Researcher: The target is an archaeal tRNA-splicing endonuclease, possibly just one domain of it: MAKKSVIKAVFDGDKVITENSDEARELYNQSRYGALLNTERVKLSFLESYYLLEKERLEIYTETNKLILLSTFLKKIKKKEPRFVVRYAVYKDIRDRGYIIKTALKFGADFRVYNRGVKPGEDHAKWVVFAVQEGETYTWHEFSAKNRVAHSTRKKLLLGIVDDEGDVSYWECRWLKP

The starting design is a 76-residue minibinder: GRLIIILILLDDNGNVLDAFEITQLNKDSKRLPDVDDGEDVVIIIIVKLEPGEEGDDYEITVTPDGPRVAKAPPKR

Folding the sequences together gives this model.
């Protein structure tokens, strides 16, 4: 098992960008965290940043080189992303299971998830994922629209349902009417 | 086996307007599309519209134990 190293990144209030190091690039190369920039740094989403920070694989600093603690970072990103906590419960659970998970805003969904052993660029994502709080309701039209998003991209729909304890239950949905 | 819910919307004449297959994944498995050796259990939930109703007169509530469907409450 490779020895873990702590990667440093800067949060400017808007985005999280890693140091220029081989260790930072391995976040992308091995596990497809973030996006590799022209500067050979990795730009991380807030979900990715919080996950890596919580796992003690990342340290996040201000532009004036002050360490940002886990609780402080969470407060900042929750203000920017109202659904962060629900989305993170699903993100974390899927990452902990060993899947690669990326944002899917271009599909109108929370995430896209790749099958185990598959990386973006090698094959397509298998699932389109919506993170939802238990007890959330949909009209029939709203539910159908989510299924059509997955169907139109030849992916399966996965609902990650977060209960009051923060545990996630999964339902795989398939539209049966062409 | 898997728990499979078939959710069906019918018009007032019994014609199928829409349908979904909703499969519960094993929470304890490390693999999302995991199927254990047991037999599948299938539950069919049918919503048949009354004359003048539309699908959106019904709400689908998402729970860890599966979807629940009920007629939407009147607006406030």
């Amino acid at each position: 098992m490779a020895k873990k190293s702590v990667i440093k990144a800067v949060f400017d209030g808007d985005k999280v960008i890693t140091e220029n190091s081989d260790e930072a690039r391995e976040l992308y190369n091995q596990s497809r965290y973030g996006a590799l920039l022209n500067t050979e740094r990795v730009k991380l989403s807030f979900l990715e940043s919080y996950y890596l920070l919580e796992k003690e694989r990342l340290e996040i600093y201000t532009e004036t080189n002050k360490l940002i603690l886990l609780s402080t970072f969470l407060k900042k990103i929750k203000k920017k992303e109202p659904r962060f906590v629900v989305r993170y419960a699903v993100y974390k659970d899927i990452r902990d299971r060993g899947y690669i998970i990326k944002t899917a805003l271009k599909f109108g969904a929370d995430f896209r998830v790749y099958n185990r052993g598959v990386k973006p660029g090698e094959d397509h994502a298998k699932w389109v994922v919506f993170a939802v709080q238990e007890g959330e309701t949909y009209t029939w039209h709203e539910f159908s629209a989510k299924n059509r998003v997955a169907h139109s991209t030849r992916k399966k729909l996965l609902l990650g349902i977060v209960d009051d304890e923060g545990d996630v239950s999964y339902w795989e949905c398939r539209w049966l009417k062409p | 086996g898997r728990l499979i819910i078939i959710l069906i919307l019918l018009d007032d004449n019994g014609n199928v307007l829409d349908a979904f297959e909703i499969t519960q994944l094993n929470k304890d498995s490390k693999r999302l599309p995991d199927v254990d050796d047991g037999e599948d259990v299938v539950i069919i939930i049918i919503v048949k519209l009354e004359p003048g109703e539309e699908g959106d007169d019904y709400e689908i509530t998402v729970t860890p134990d599966g979807p629940r469907v009920a007629k939407a409450p009147p607006k406030r």

What does the site look like?

Modeller: Binder strand 2 pairs with the target backbone at E172, R174 and L176, and strand 4 pairs at G135, E136 and Y138. Binder side chains cover the target's aromatic W140, F143 and W171, while a loop reaches target R97, Y99 and W127. All structures and binding effects here come from computation, not measurement.

Researcher: In the binder, is G to P at position 55, with V to L at 62, a gain-of-affinity step?

Modeller: Yes, predicted affinity improves, and this becomes the working design. Loop residue G55 only grazes target W140, whereas proline rests against W140 and H141. On strand 4, leucine keeps valine's backbone pairing and contact with target Y138, trading I161 for V132 and L159. Both replacements plausibly bury more nonpolar surface, but neither can be credited alone.

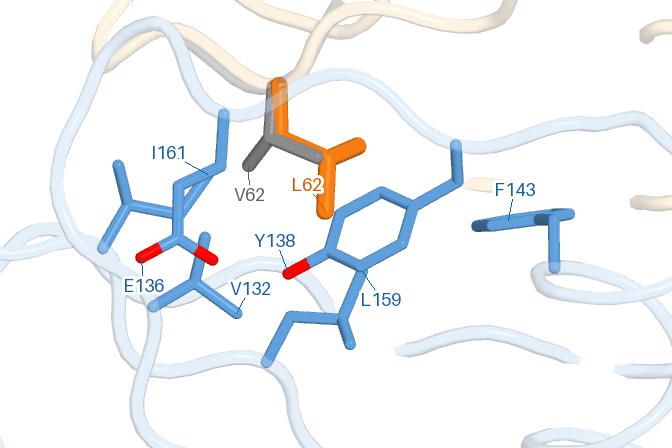
V to L at position 62, with the old side chain gray, the new one orange, and target residues including V132, Y138 and L159 blue. Each close-up shows one of several predicted models, with close polar atoms joined by dashes; the text counts only contacts that most of the models share.

Researcher: Would L to I at position 32 be considered affinity-maturing?

Modeller: No, predicted affinity stays flat, so leucine remains. Either isomer holds this loop against target Y99 and L158. Isoleucine exchanges target W127 for I94, apparently an even trade.

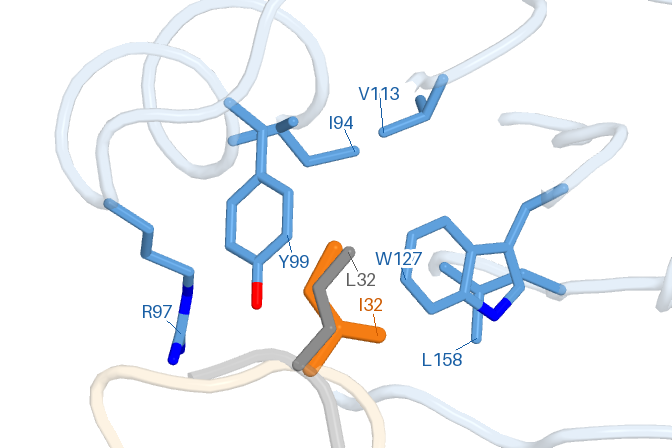
L to I at position 32, beside target I94, Y99, W127 and L158.

Researcher: Does the binder bind better with F to S at position 20, I to T at 60 and T to V at 63?

Modeller: No, it is predicted to bind worse, and the working design stands. On strand 2, F20 lies against target W140, F143, S144, N147 and W175; serine offers just a hydrogen bond to N147. On strand 4, T60 keeps its backbone pairing but leaves target W140 and F143 for W171, to which loop residue V63 adds a backbone hydrogen bond. Lost packing on the aromatic patch is the likely cost.

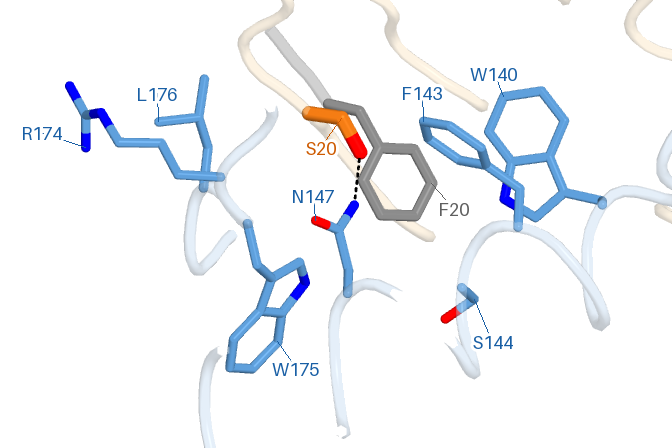
F to S at position 20, facing target W140, F143, N147 and W175.

Researcher: Is Q to D at position 24 deleterious?

Modeller: No, it is modelled as neutral and is not kept. Both side chains lean on target W171 from the end of strand 2. Binder N26 picks up target S169 and Y170, without evident benefit.

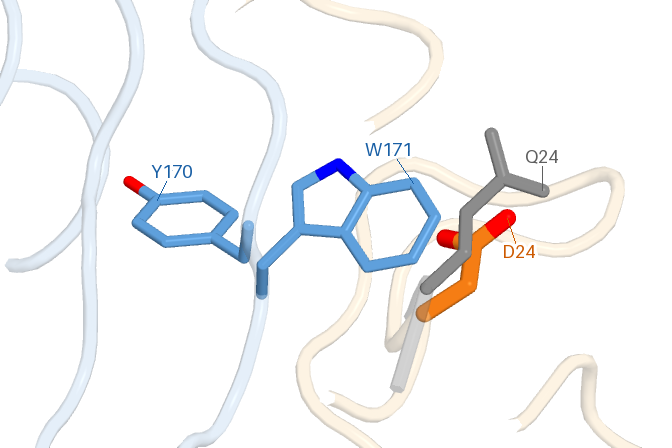
Q to D at position 24, near target Y170 and W171.

Researcher: Any binding penalty from A to I at position 19 with G to Y at 66?

Modeller: None predicted, and no bonus either, so neither is adopted. Residue 19 on strand 2 pairs with and touches target L176 either way, and loop residue 66 still only skims W171. Other binder contacts with that tryptophan shift, with L3, I5 and Q24 giving way to L62 and T63.

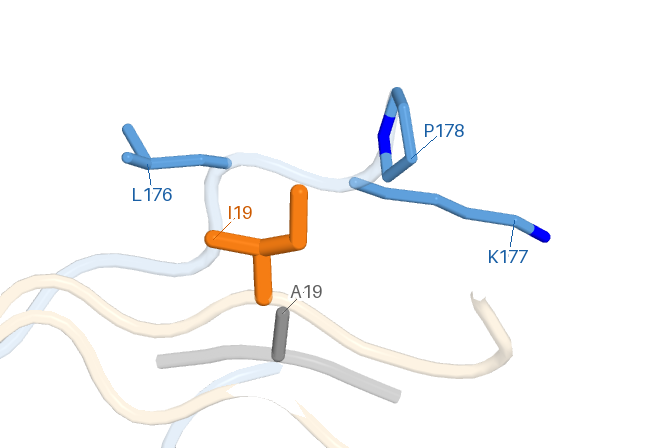
A to I at position 19, beside target L176, K177 and P178.

Researcher: Does L to I at position 3, with R to F at 31, gain affinity?

Modeller: No, computed affinity is unchanged, as is the working design. Residue 3 on strand 1 meets target W171 in both forms. Phenylalanine removes a positive loop charge near target R116 but hardly reaches R97 or Y99, so relieving that repulsion seems insufficient here.

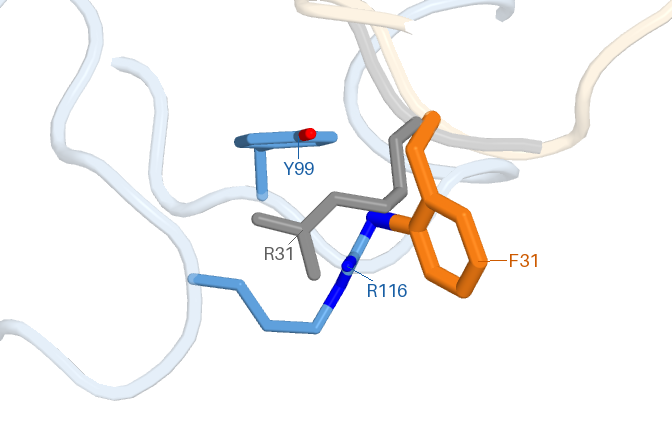
R to F at position 31, near target Y99 and R116.

Researcher: Would K to Y at position 27, D to L at 56 and I to N at 60 mature affinity?

Modeller: No, predicted affinity erodes severely, and the set is dropped. No reliable bound arrangement emerges, so only the old contacts offer clues. Loop residue K27 has little contact, but D56, in another loop, hydrogen-bonds to the backbone of target W140 and H141, which a leucine side chain cannot do. Asparagine puts a polar group where I60 covers target W140 and F143. Either loss could matter.

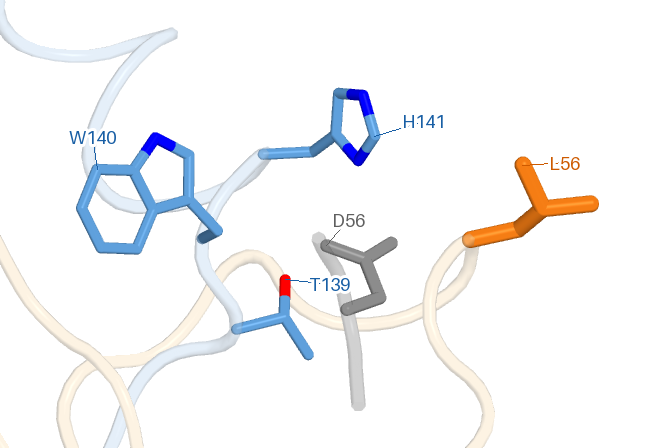
D to L at position 56, laid onto the earlier design's pose beside target T139, W140 and H141.

Researcher: Is binding better with L to Y at position 25 and P to S at 67?

Modeller: No, modelled binding is worse, so both are left behind. In the loop, tyrosine keeps the backbone pairing with target Y170 and adds a hydrogen bond to E172, but loses leucine's packing against Y170. On strand 5, serine largely gives up proline's contact with target W171. The new polar bond probably cannot repay the lost packing.

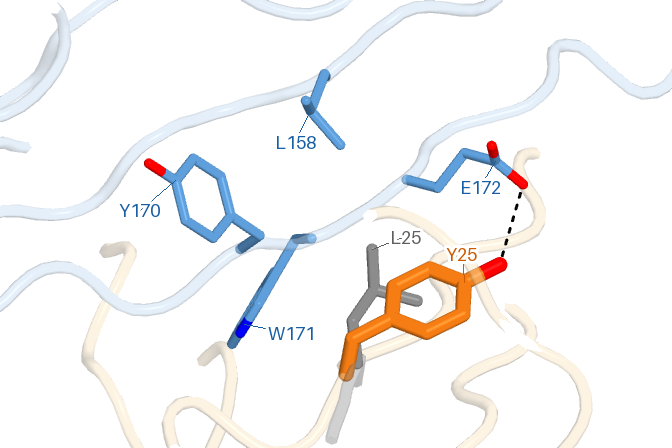
L to Y at position 25, among target L158, Y170, W171 and E172.

Researcher: Is L to R at position 62 deleterious?

Modeller: Yes, it is predicted to be, and leucine stays. Arginine preserves the strand pairing and forms a salt bridge with target E136, yet loses L159, while binder L3 and I5 come off target W171. This largely nonpolar pocket seems to suit a charge poorly, even with a partner nearby.

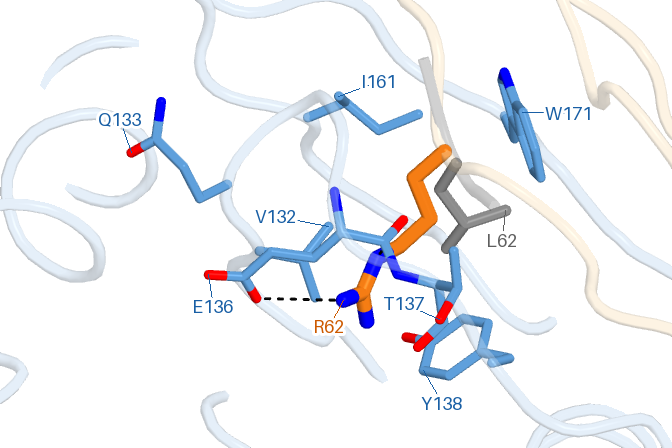
L to R at position 62, among target V132, E136, Y138 and I161.

Researcher: Any penalty from I to R at position 22, L to M at 25 and D to W at 56?

Modeller: Yes, a large predicted penalty, so none carries forward. Arginine brings charge to strand 2's hydrophobic face and loses target F143. Methionine retains target Y170 but not E172. Tryptophan touches target H141 without aspartate's hydrogen bonds. Burying a charge and breaking those bonds are both plausible causes.

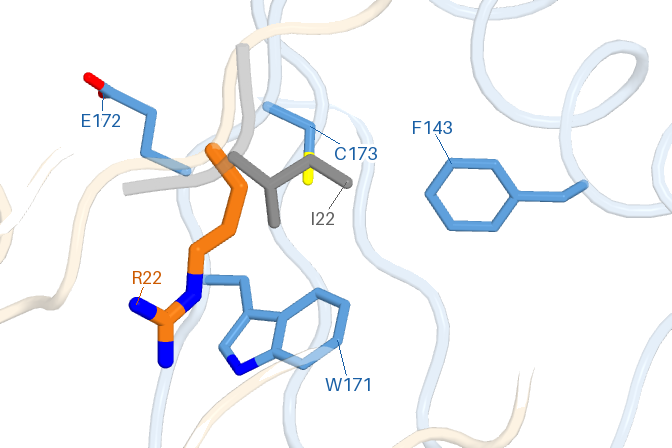
I to R at position 22, facing target F143, W171 and C173.

Researcher: Is E to I at position 59 a gain-of-affinity replacement?

Modeller: No, expected affinity is unchanged, and glutamate remains. Either residue lies against target T137 from strand 4, suggesting that this contact cares little about charge.

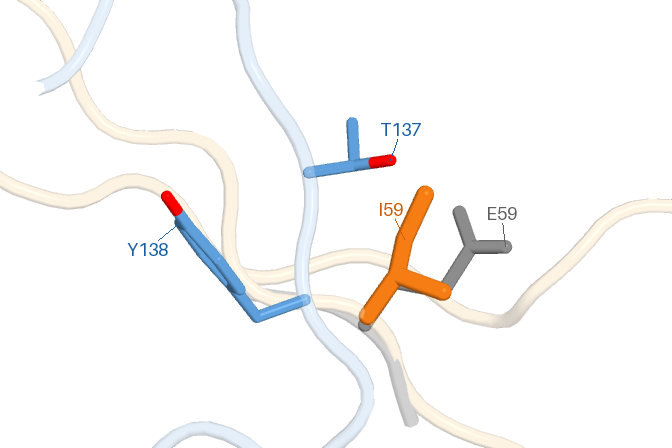
E to I at position 59, beside target T137 and Y138.

Researcher: Would E to L at position 21 count as affinity-maturing?

Modeller: No, computed affinity stays flat, so it is not kept. Leucine loses the salt bridge to target R174 but preserves strand 2's backbone pairing there and the contact with L176. The bridge may be worth little, as is common when water competes for the charges.

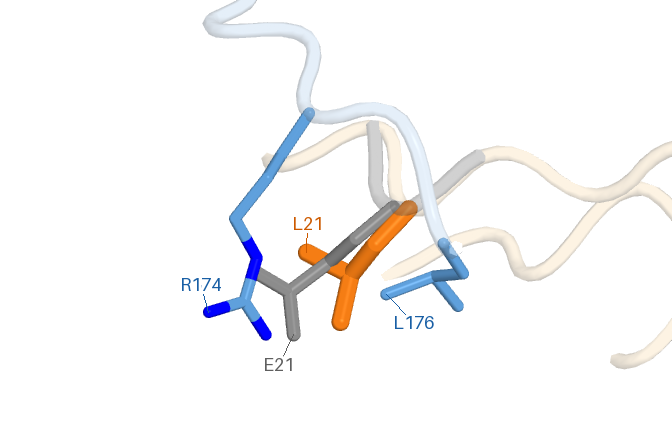
E to L at position 21, beside target R174 and L176.

Researcher: Does it bind better with L to F at position 9, F to Q at 20 and L to V at 25?

Modeller: No, far worse in the prediction, and the working design holds. Residue 9 on strand 1 still meets target W140, and valine keeps Y170 while losing E172. Glutamine touches target F143 and hydrogen-bonds to N147, but abandons W140, S144 and W175. As with serine, losing the ring is a likely cause, though neither step isolates it.

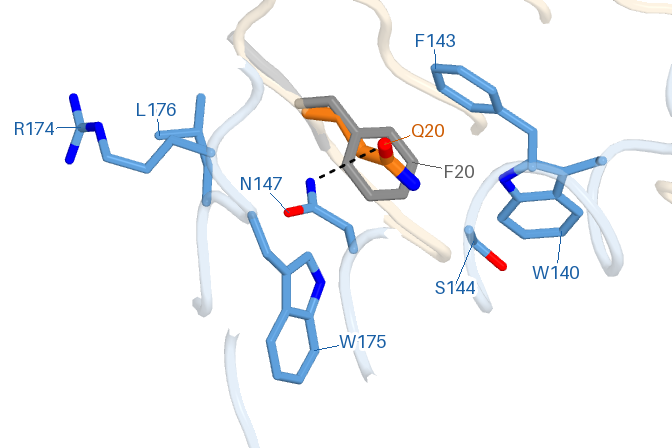
F to Q at position 20, facing target W140, F143, N147 and W175.

Researcher: Are I to F at position 22, T to I at 23 and R to N at 31 deleterious together?

Modeller: No, they are predicted to be advantageous, and all enter the working design. Phenylalanine keeps target F143, W171 and C173 and also reaches L159. Its strand neighbour, residue 23, pairs with target E172 through the backbone as before. Asparagine turns a like-charge encounter with target R116 into a hydrogen bond. Fuller packing and friendlier electrostatics may both contribute.

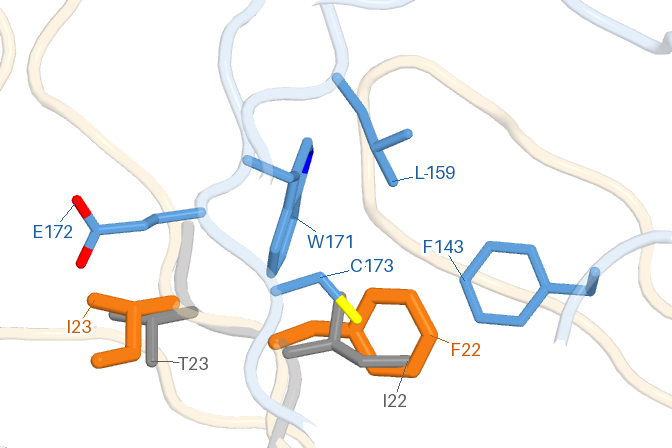
I to F at position 22 and T to I at 23, near target F143, L159, W171 and E172.

Researcher: Any binding penalty from P to E at position 33?

Modeller: None; it brings a predicted bonus and joins the working design. Like proline, glutamate rests on target W127 from the loop, and it adds packing and a salt bridge with K126. That appears to outweigh its closeness to the target's negative E172. Binder L25 also gains contact with target L158.

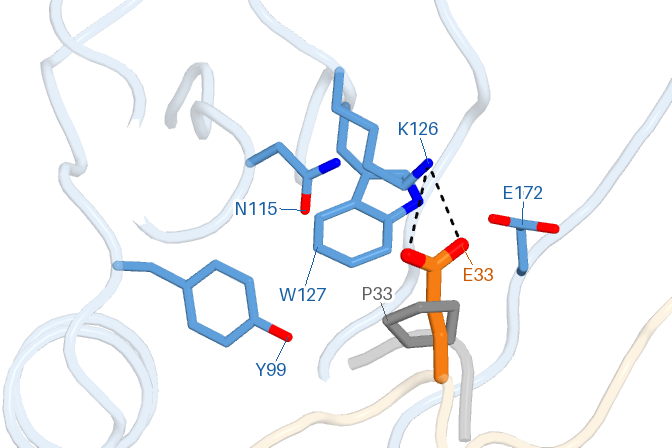
P to E at position 33, near target K126, W127 and E172.

Researcher: Does D to L at position 65 gain affinity?

Modeller: No, modelled affinity is unchanged, so aspartate stays. Both loop residues merely brush target W171, so leucine probably has little surface to bury.

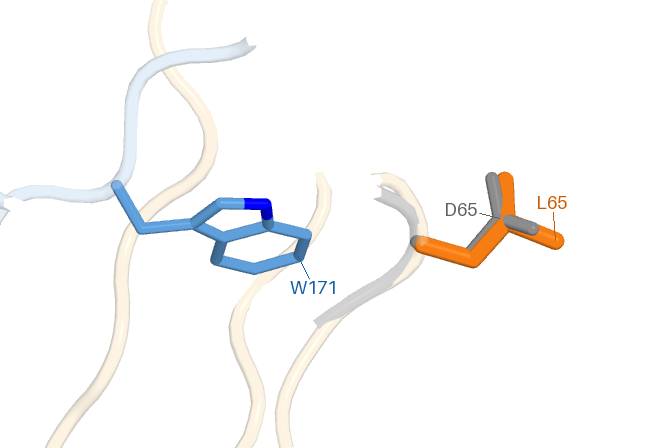
D to L at position 65, near target W171.

Researcher: Would D to P at position 56, Y to Q at 58 and L to D at 62 mature affinity?

Modeller: No, they erode predicted affinity and are set aside. Proline forfeits the hydrogen bonds to the backbone of target W140 and H141. Residue 58 on strand 4 remains peripheral. Aspartate at 62 hydrogen-bonds to target Y138 but loses F143 and L159, consistent with that pocket disfavoring charge, although the causes cannot be separated.

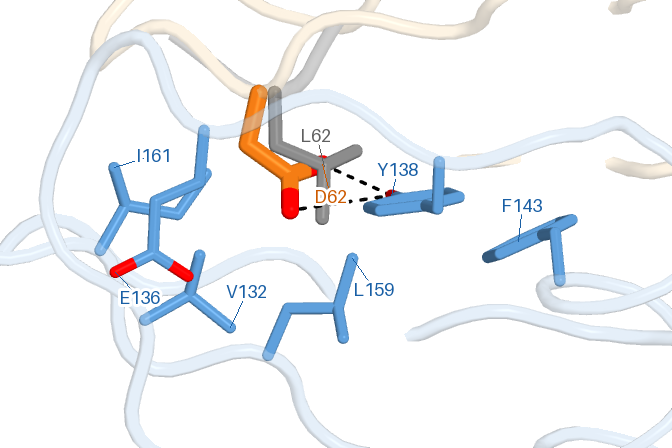
L to D at position 62, among target Y138, F143, L159 and I161.

Researcher: Which design is best overall?

Modeller: The working design carrying F22, I23, N31, E33, P55 and L62. It is predicted to bind far better than the start, with a confidently modelled interface: GRLIIILILLDDNGNVLDAFEFIQLNKDSKNLEDVDDGEDVVIIIIVKLEPGEEPDDYEITLTPDGPRVAKAPPKR

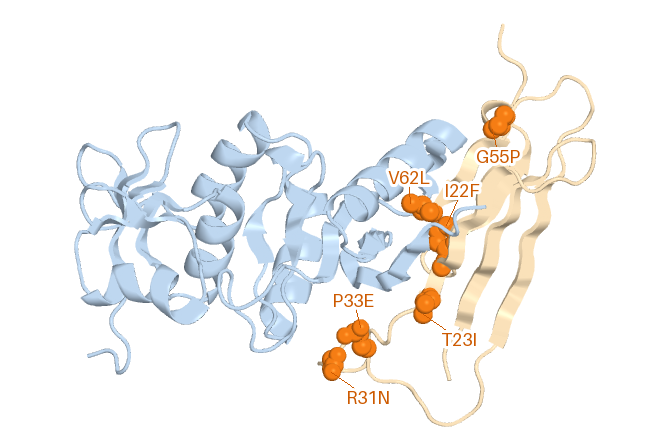
The whole final complex, with the target pale blue, the binder pale orange and side chains that differ from the start as orange spheres.

Researcher: What does this target want from a binder?

Modeller: The predictions favor two backbone-paired strands with substantial hydrophobic side chains: aromatic F20 and F22, and aliphatic I60 and L62, together covering target W140, F143, L159 and W171. In the binder loops, they favor L25 against target Y170, D56 accepting hydrogen bonds from the target backbone, and an acidic residue at 33 near target K126. Single replacements support the preferences at 33 and 62; the rest, including P55 and N31, are inferred from combined changes.

Binder positions 21, 24, 59 and 65 tolerate the changes in charge tried there, without benefit. The predictions argue against charge at 22 or 62, polar residues at 20 or 60, and giving up hydrophobic packing for an extra hydrogen bond.